# Two Helices Against a Cation Transporter Domain: A Guided Tour of One Binder

## The target and its site

Our target is a cation transporter from Candidatus Woesearchaeota archaeon, or possibly just one domain of it. Here is the chain we are working with.

Target sequence: MKKVNIKIKGMHCPSCEILIQDILEETEGVKKAKVSLKTNSAEIEFDEKEVQLDYLKSLIRQEGYKIE

The binder is a minibinder of 86 residues, and this is where it started.

Starting binder sequence: SKLAKLSRASLSKAARRERARERRELRAIARKIVAEIKREMGVESQRVGADGYVAMRNIRDENEDMSMEEATRMGRAEVRRIAAAQ

The two are predicted to dock like this:
């Protein structure tokens, strides 16, 4: 189980927060996800045996956001 | 009571998976609708995509008896309204 914080560019509205939150929470292996527009970041707790961080980043990038 | 708590925790896990599947389906439908409307109206906006998804999600969440087909129709109208405001 790993806990990371990633910076996400392009979140300019509350709907962006909700969309990314839903994407992360629906992914198997993700235990907890908290997306914050205020800090332009997502805090993710996940089982690295079930899901890779790079995969989660790719899902967010698919929606048109940038990861730092 | 402890029994109610345990029962809720079990259903919560199954309910979360079912909810995730439904939202995954909704997001796919929303993508198609947003792409259609962006093409029709010549709008290029990431915000329309996110707002469109949330609008459709909220319609379904607030109208649990509504069919997916009816929610899609209402969602398409709302996405058009959002795109026009751009």

These structures and binding outcomes are all computed; nobody has measured any of them in the laboratory.

The site is a helical face of the target flanked by loops. Target Ser15, Cys16, Ile18, Leu19, Asp22, Ile23 and Glu26 lie along one helical stretch, with Cys13 in the loop just before it. Glu63, at a helix end, sits beside the loop residues Gly64 and Tyr65. So there is a greasy strip, an acidic edge and a small loop corner.

The binder meets this with two helices. In the starting model, helix 1 brought a row of arginines to the acidic edge, while helix 2 laid Tyr53, Val54 and Arg57 along the target helix and Gln46 against the loop corner. A third helix stood behind them. Each step below was a single mutation on the best design so far, which I will call the baseline. As each one comes up, pause and guess.

## Helix 3 and the arginine row of helix 1

The first step was Gly75Ala, on helix 3 of the binder. The old glycine had no steady contact with the target. Once the mutation was adopted, the binder was predicted to bind the target as before. Alanine made no steady contact either, so a tiny change away from the interface probably had little to act on. The baseline stayed as it was.

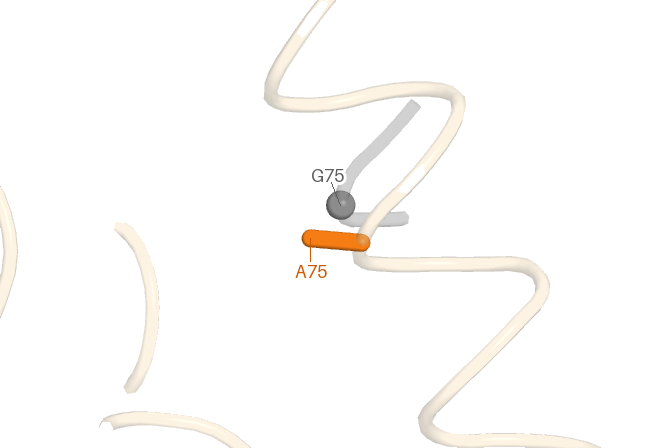
Close-up of Gly75Ala, old side chain in gray and new one in orange; target residues are blue in these views, but none is close enough to be drawn here. Dashes in these pictures mark polar contacts in a single prediction; some don't hold up in repeat predictions, and the text doesn't count them.

Next came Arg27Leu, in the middle of helix 1. Arg27 lay against target Leu19 and Ile23 and formed a salt bridge with target Glu26. With leucine there, the baseline was predicted to be matched as a binder, not beaten, and it was kept. Leu27 still rested on Ile23, but the Glu26 salt bridge was gone, as was one between binder Arg23 and target Asp22. Retained greasy contact may have offset the lost charge pairing.

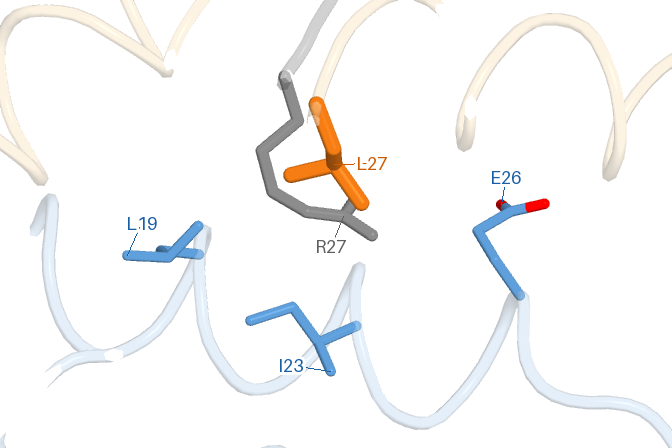
Close-up of Arg27Leu, with target Leu19, Ile23 and Glu26 drawn.

The third step, Ile29Leu, was also on helix 1, at a residue with no steady target contact. The modelled interaction kept the strength of the baseline, which carried on unchanged. Leu29 touched nothing steadily, though binder Arg17 now formed a salt bridge with target Glu28. Leucine and isoleucine are similar in size and greasiness, which fits the flat result.

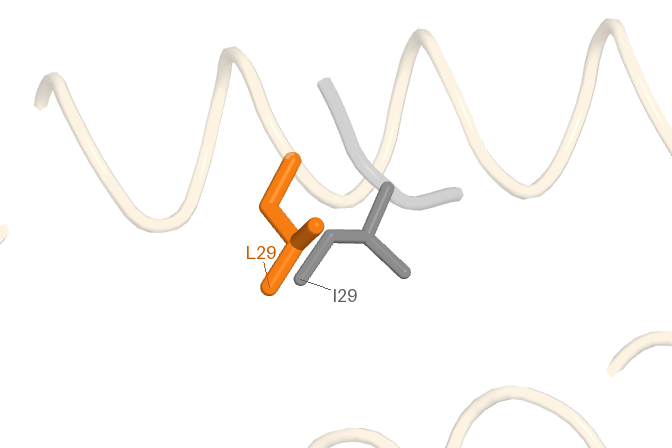
Close-up of Ile29Leu, with no target residue close enough to be drawn.

Then Arg31Ala, further along helix 1. Arg31 held a salt bridge with target Glu63. What this mutation did to predicted binding, relative to the baseline, was essentially nothing, and the baseline stood. Ala31 had no steady contact, but the neighboring Arg27 now paired with Glu63. One arginine may simply have covered for another.

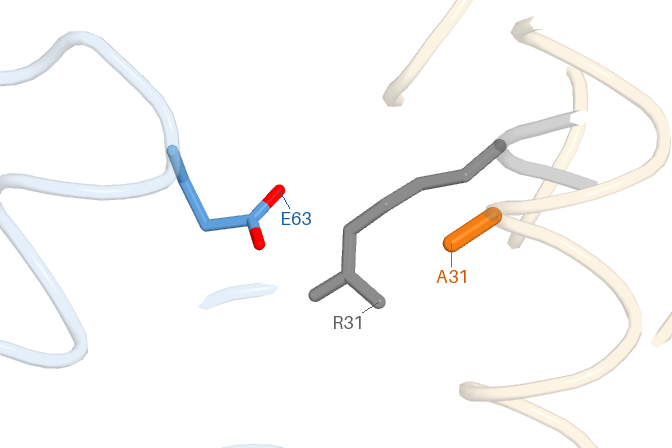
Close-up of Arg31Ala, with target Glu63 drawn.

Staying on helix 1, the next step was Arg23Ile. Arg23 had a salt bridge with target Asp22. With the baseline as the comparison, the predicted outcome was a wash, so nothing was carried forward. Ile23 of the binder sat against target Asp22 and Glu26. Salt bridges appeared from Arg17 to Glu28 and from Arg27 to Glu63, while Arg24 lost its contact with Glu26. Those new charge pairs may have made up for the one removed.

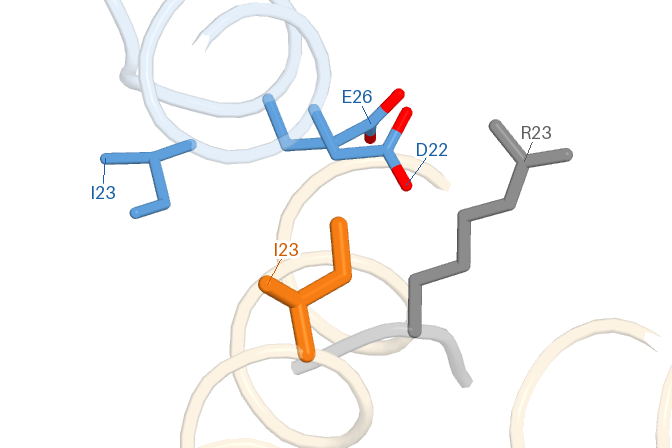
Close-up of Arg23Ile, with target Asp22, Ile23 and Glu26 drawn.

## Helix 2 along the target helix

Now we cross to helix 2 and Tyr53His. Tyr53 lay against target Leu19 and Asp22, and also hydrogen-bonded to Asp22. Once histidine was adopted, the binder was predicted to hold the target far more loosely, and the baseline was retained. The model gave no dependable placement for the variant, so there are no new contacts to read. Histidine is smaller than tyrosine and lacks its hydroxyl, a likely reason that it could not stand in.

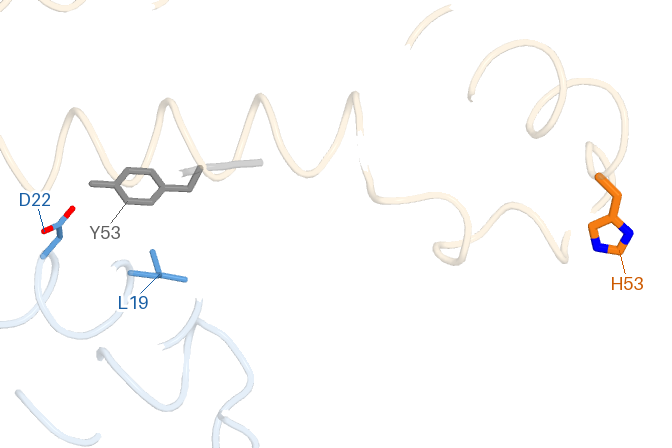
Close-up of Tyr53His, the variant laid onto the earlier design's pose, with target Leu19 and Asp22 drawn.

The next step was Arg47Lys, near the start of the helix 2 contact surface. Arg47 rested against target Cys13 in the loop. With lysine there, the baseline was predicted to be equalled, and it remained in place. Lys47 kept the Cys13 contact, and Arg17 picked up a salt bridge with target Glu28. Both side chains are long and positively charged, so this was probably a conservative swap.

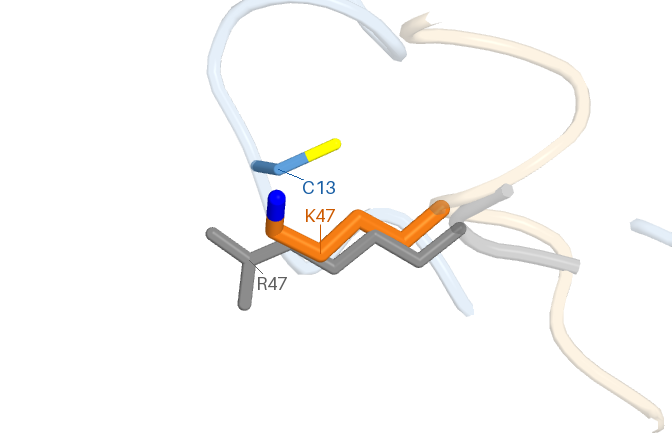
Close-up of Arg47Lys, with target Cys13 drawn.

At the other end of helix 2 came Arg57Glu. Arg57 lay over target Ile18 and Asp22 and formed a salt bridge with Asp22. The modelled interaction lost strength against the baseline, a clear drop, and the mutation was left behind. No trustworthy pose came with it. Putting a negative side chain where a positive one had faced Asp22 would be expected to replace attraction with repulsion.

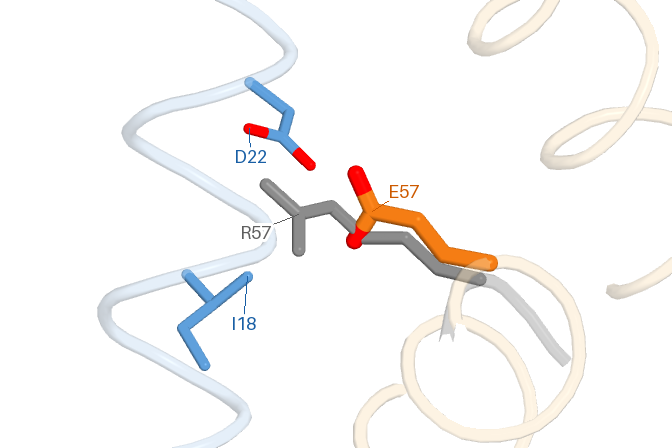
Close-up of Arg57Glu, with target Ile18 and Asp22 drawn.

## Helix 1 edge, helix 2 and the loop corner

Back on helix 1, the next step was Ala20Arg. Ala20 was in contact with target Glu26. Relative to the baseline, the effect on predicted binding was essentially nil, and the baseline held. Arg20 still lay against Glu26, and Arg17 gained a salt bridge with target Glu28. No steady salt bridge from Arg20 itself was modelled, which may be why the added charge brought no benefit.

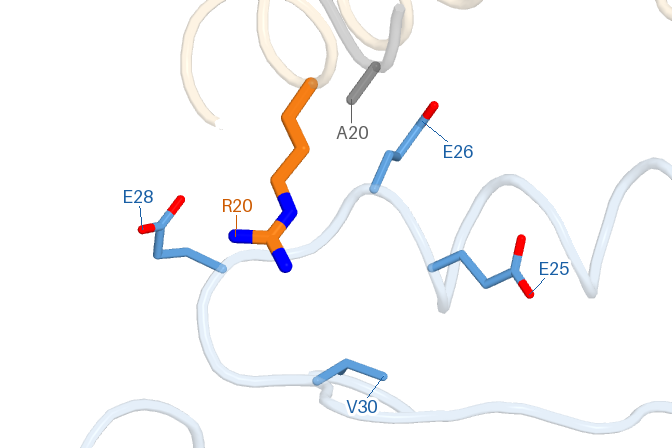
Close-up of Ala20Arg, with target Glu25, Glu26, Glu28 and Val30 drawn.

Val54Phe followed, on helix 2. Val54 nestled against target Ser15 and Ile18. Compared with the baseline, the predicted outcome was a plain loss, and valine stayed. Phe54 kept the contact with Ile18 but lost the one with Ser15. Phenylalanine is much bulkier than valine, and this spot probably had little room for the extra size.

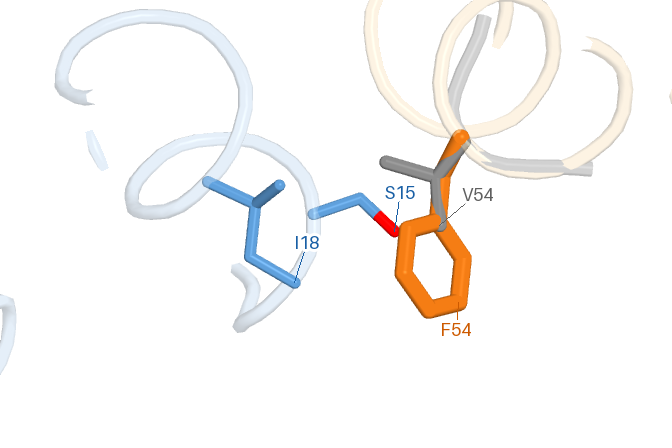
Close-up of Val54Phe, with target Ser15 and Ile18 drawn.

The next step returned to position 47 with Arg47Ser. As before, the baseline's Arg47 rested against target Cys13. Once serine was adopted, the binder was predicted to bind just about as it had, so the baseline did not change. Ser47 made only a marginal contact with Cys13. Since a long charged side chain and a short neutral one came out alike, the contact with Cys13 probably contributed little.

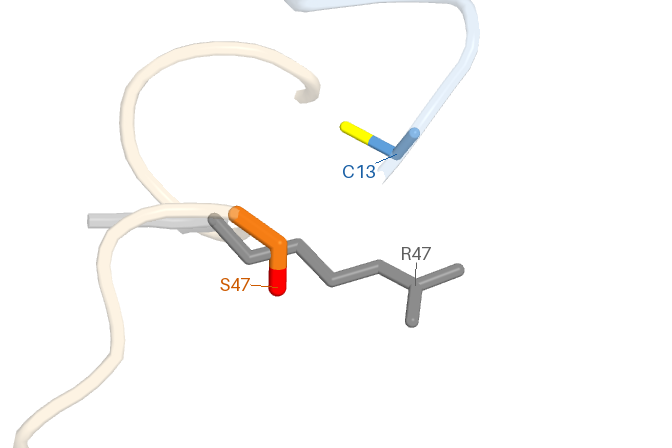
Close-up of Arg47Ser, with target Cys13 drawn.

Position 31 also came round again, this time as Arg31Asn. The baseline's Arg31 still had its salt bridge with target Glu63. With asparagine in its place, the baseline was predicted to be matched, and it was kept. Asn31 reached Glu63 only weakly, while Arg17 gained a salt bridge with target Glu28. The distant pairing may have compensated, though the contacts don't prove it.

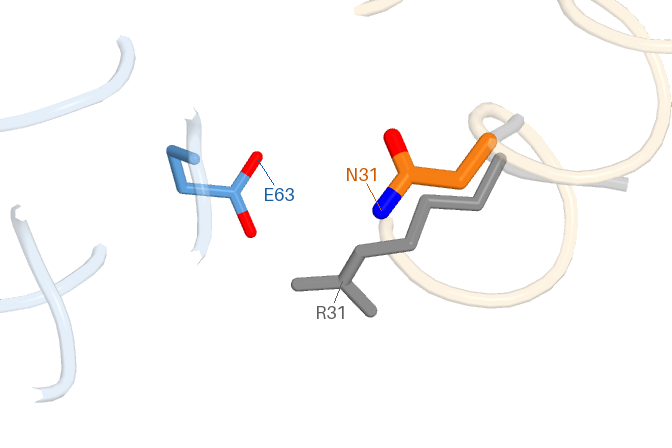
Close-up of Arg31Asn, with target Glu63 drawn.

Now the loop corner, with Gln46Arg on helix 2. The Gln46 side chain hydrogen-bonded to the backbone of target Glu63 and Gly64, and it lay against Tyr65. The modelled interaction held the strength of the baseline, which stayed put. Arg46 kept the hydrogen bond to the Gly64 backbone and the contact with Tyr65, but lost the bond to Glu63. The retained contacts probably account for the even result.

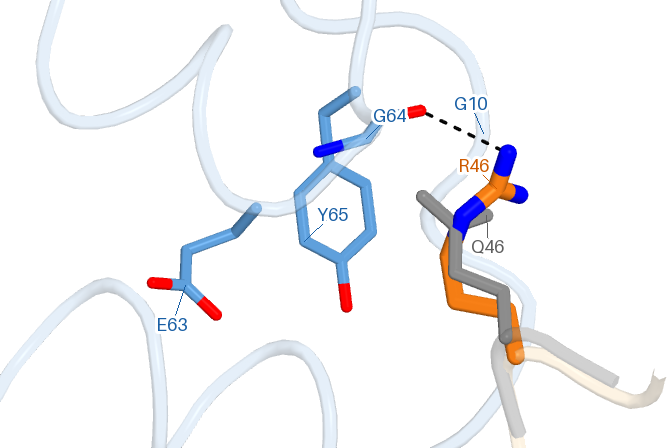
Close-up of Gln46Arg, with target Gly10, Glu63, Gly64 and Tyr65 drawn.

Glu25Arg came next, on helix 1 of the binder. The old glutamate had no steady target contact. Its effect on predicted binding, set against the baseline, was essentially nothing, and it was not carried forward. Arg25 found no steady partner, although Arg17 again paired with target Glu28. Even a reversal of charge probably matters little where the side chain doesn't meet the target.

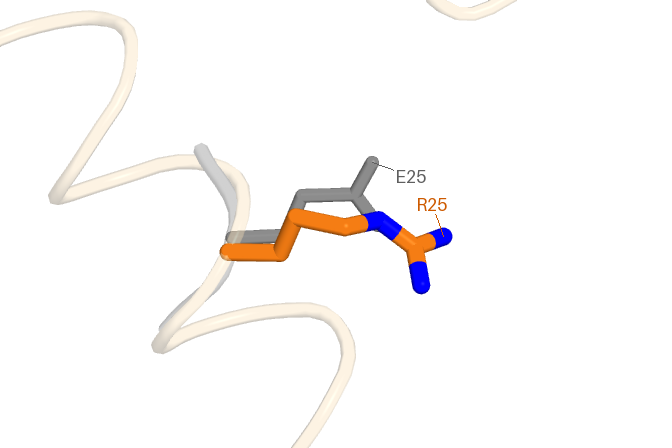
Close-up of Glu25Arg, with no target residue close enough to be drawn.

## Position 27 and the loop corner

We return to position 27, now with Arg27Asn. In the baseline, Arg27 still lay against target Leu19 and Ile23 and paired with Glu26. Measured against that baseline, the predicted outcome was a gain, a plain one, and Asn27 was carried forward. Asn27 itself made only faint contact with Asp22 and Glu26. The larger change was next door: Arg31 let go of Glu63 and took over Leu19, Ile23 and the salt bridge with Glu26. Arg23 lost its bridge to Asp22. The shorter, polar asparagine may have left room for Arg31, although the contacts don't show why leucine had not done the same.

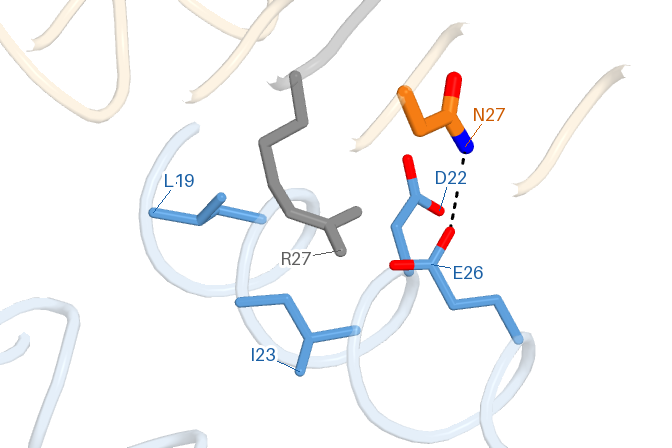
Close-up of Arg27Asn, with target Leu19, Asp22, Ile23 and Glu26 drawn.

On this new baseline, the next step was Gln46Ala. Gln46 now hydrogen-bonded to the backbone of target Gly64 and lay against Tyr65. Once alanine was adopted, the binder was predicted to bind more tightly, again by a plain step, and Ala46 joined Asn27 in the baseline. Ala46 sat against both Gly64 and Tyr65, and Asn27 now made firm contact with Glu26. A small, nonpolar side chain may suit this corner better than a polar one, even at the cost of a hydrogen bond.

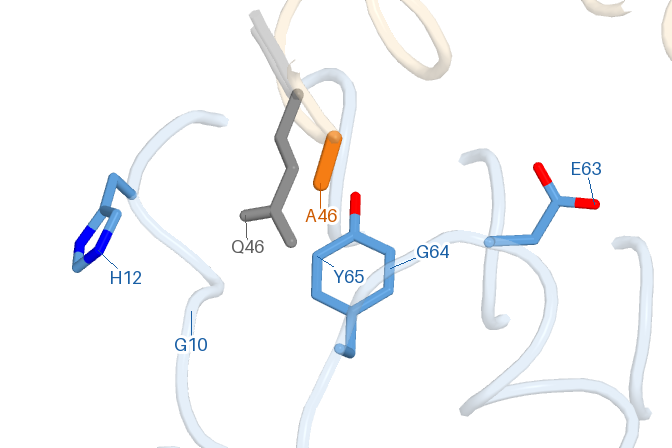
Close-up of Gln46Ala, with target Gly10, His12, Glu63, Gly64 and Tyr65 drawn.

## Leu19, Asp22 and Glu26 on the target

The next step was Arg31Glu. In the updated baseline, Arg31 lay over target Leu19 and Ile23 and held the salt bridge with Glu26. With glutamate there, the baseline was predicted to be by far the better binder, so Arg31 stayed. The model offered no reliable pose. A negative side chain facing Glu26 would be expected to repel it, and arginine's contacts would go too.

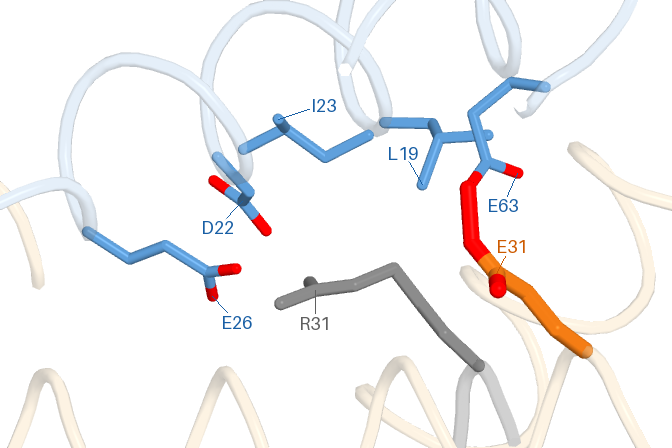
Close-up of Arg31Glu, with target Leu19, Asp22, Ile23, Glu26 and Glu63 drawn.

Then position 53 once more, as Tyr53Leu. Tyr53 still lay against target Leu19 and Asp22, with its hydrogen bond to Asp22. The modelled interaction lost a great deal of strength against the baseline, and tyrosine was kept. Again there was no pose to trust. Leucine is greasy but has neither the aromatic ring nor the hydroxyl, so it probably could not serve both neighbors.

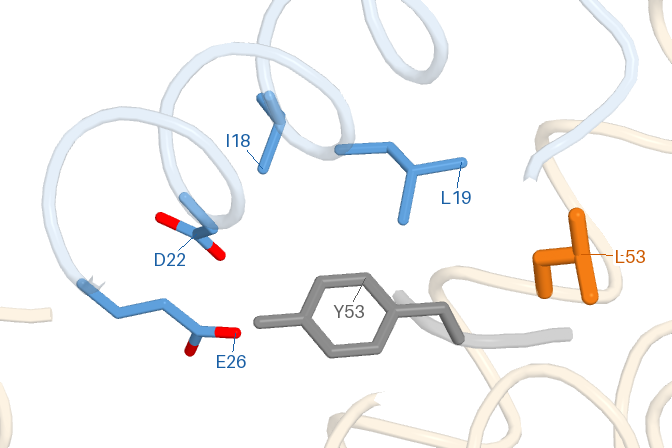
Close-up of Tyr53Leu, with target Ile18, Leu19, Asp22 and Glu26 drawn.

The step after that was Asn27Arg, which put the original residue back while keeping Ala46. Asn27 had been touching target Glu26 and hydrogen-bonding to it. What the mutation did to predicted binding was reduce it, by a wide margin, and Asn27 remained. Arg27 retook Leu19, Ile23 and the Glu26 salt bridge, and Arg31 swung back to Glu63. Arg23 regained Asp22, and Arg57 touched Ile18. Those added charge pairs did not rescue the design, which suggests that Arg31 is the better partner for the Leu19 and Glu26 region.

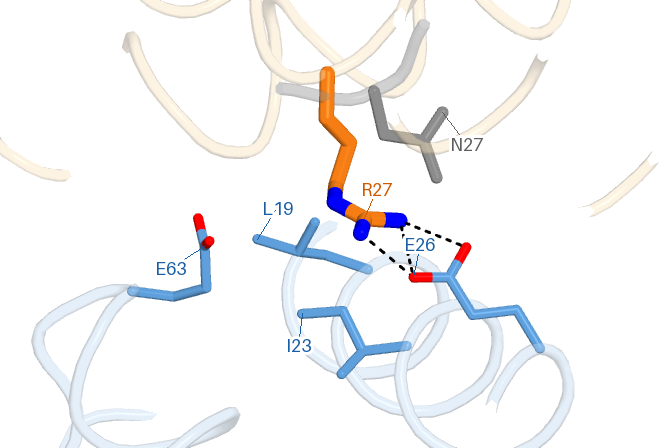
Close-up of Asn27Arg, the old binder laid onto the new pose, with target Leu19, Ile23, Glu26 and Glu63 drawn.

With that, the best design overall was the one carrying Arg27Asn/Gln46Ala, predicted to bind far better than the starting binder.

Best binder sequence: SKLAKLSRASLSKAARRERARERRELNAIARKIVAEIKREMGVESARVGADGYVAMRNIRDENEDMSMEEATRMGRAEVRRIAAAQ

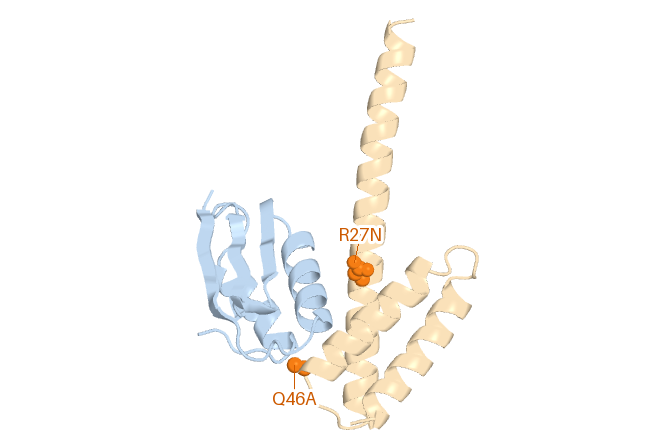
The whole final complex, target in pale blue and binder in pale orange, with the side chains that differ from the start shown as orange spheres.

## What this target wants from a binder

The predictions favor a binder that treats the target's Leu19, Asp22 and Glu26 as the heart of the site. Tyrosine at binder position 53 looks the hardest to replace: it meets both Leu19 and Asp22, and neither histidine nor leucine held up. A positive side chain at 57 suits Asp22, and glutamate there is best avoided.

Positions 27 and 31 should be read together. The favored arrangement has a compact, polar asparagine at 27 and an arginine at 31 that covers Leu19 and Ile23 while pairing with Glu26. Alanine and asparagine at 31 cost little, but only while Arg27 was still in place; they were never tried beside Asn27. Glutamate at 31 was tried there, and it fared badly.

Near target Ser15 and Ile18, position 54 favors modest bulk such as valine over phenylalanine. At the loop corner by Gly64 and Tyr65, position 46 favors small alanine, while glutamine and arginine looked interchangeable with each other. That gain was seen only with Asn27 present, so it may depend on it. Position 47, by Cys13, appears tolerant. Ala50 and Asp51 touch the target helix near Ser15, but they were never varied, so their importance remains open.

The broader lesson is that more charge is not automatically better here. The predictions favor a well-placed arginine over a crowded row of them, and they warn against negative side chains facing Asp22 or Glu26.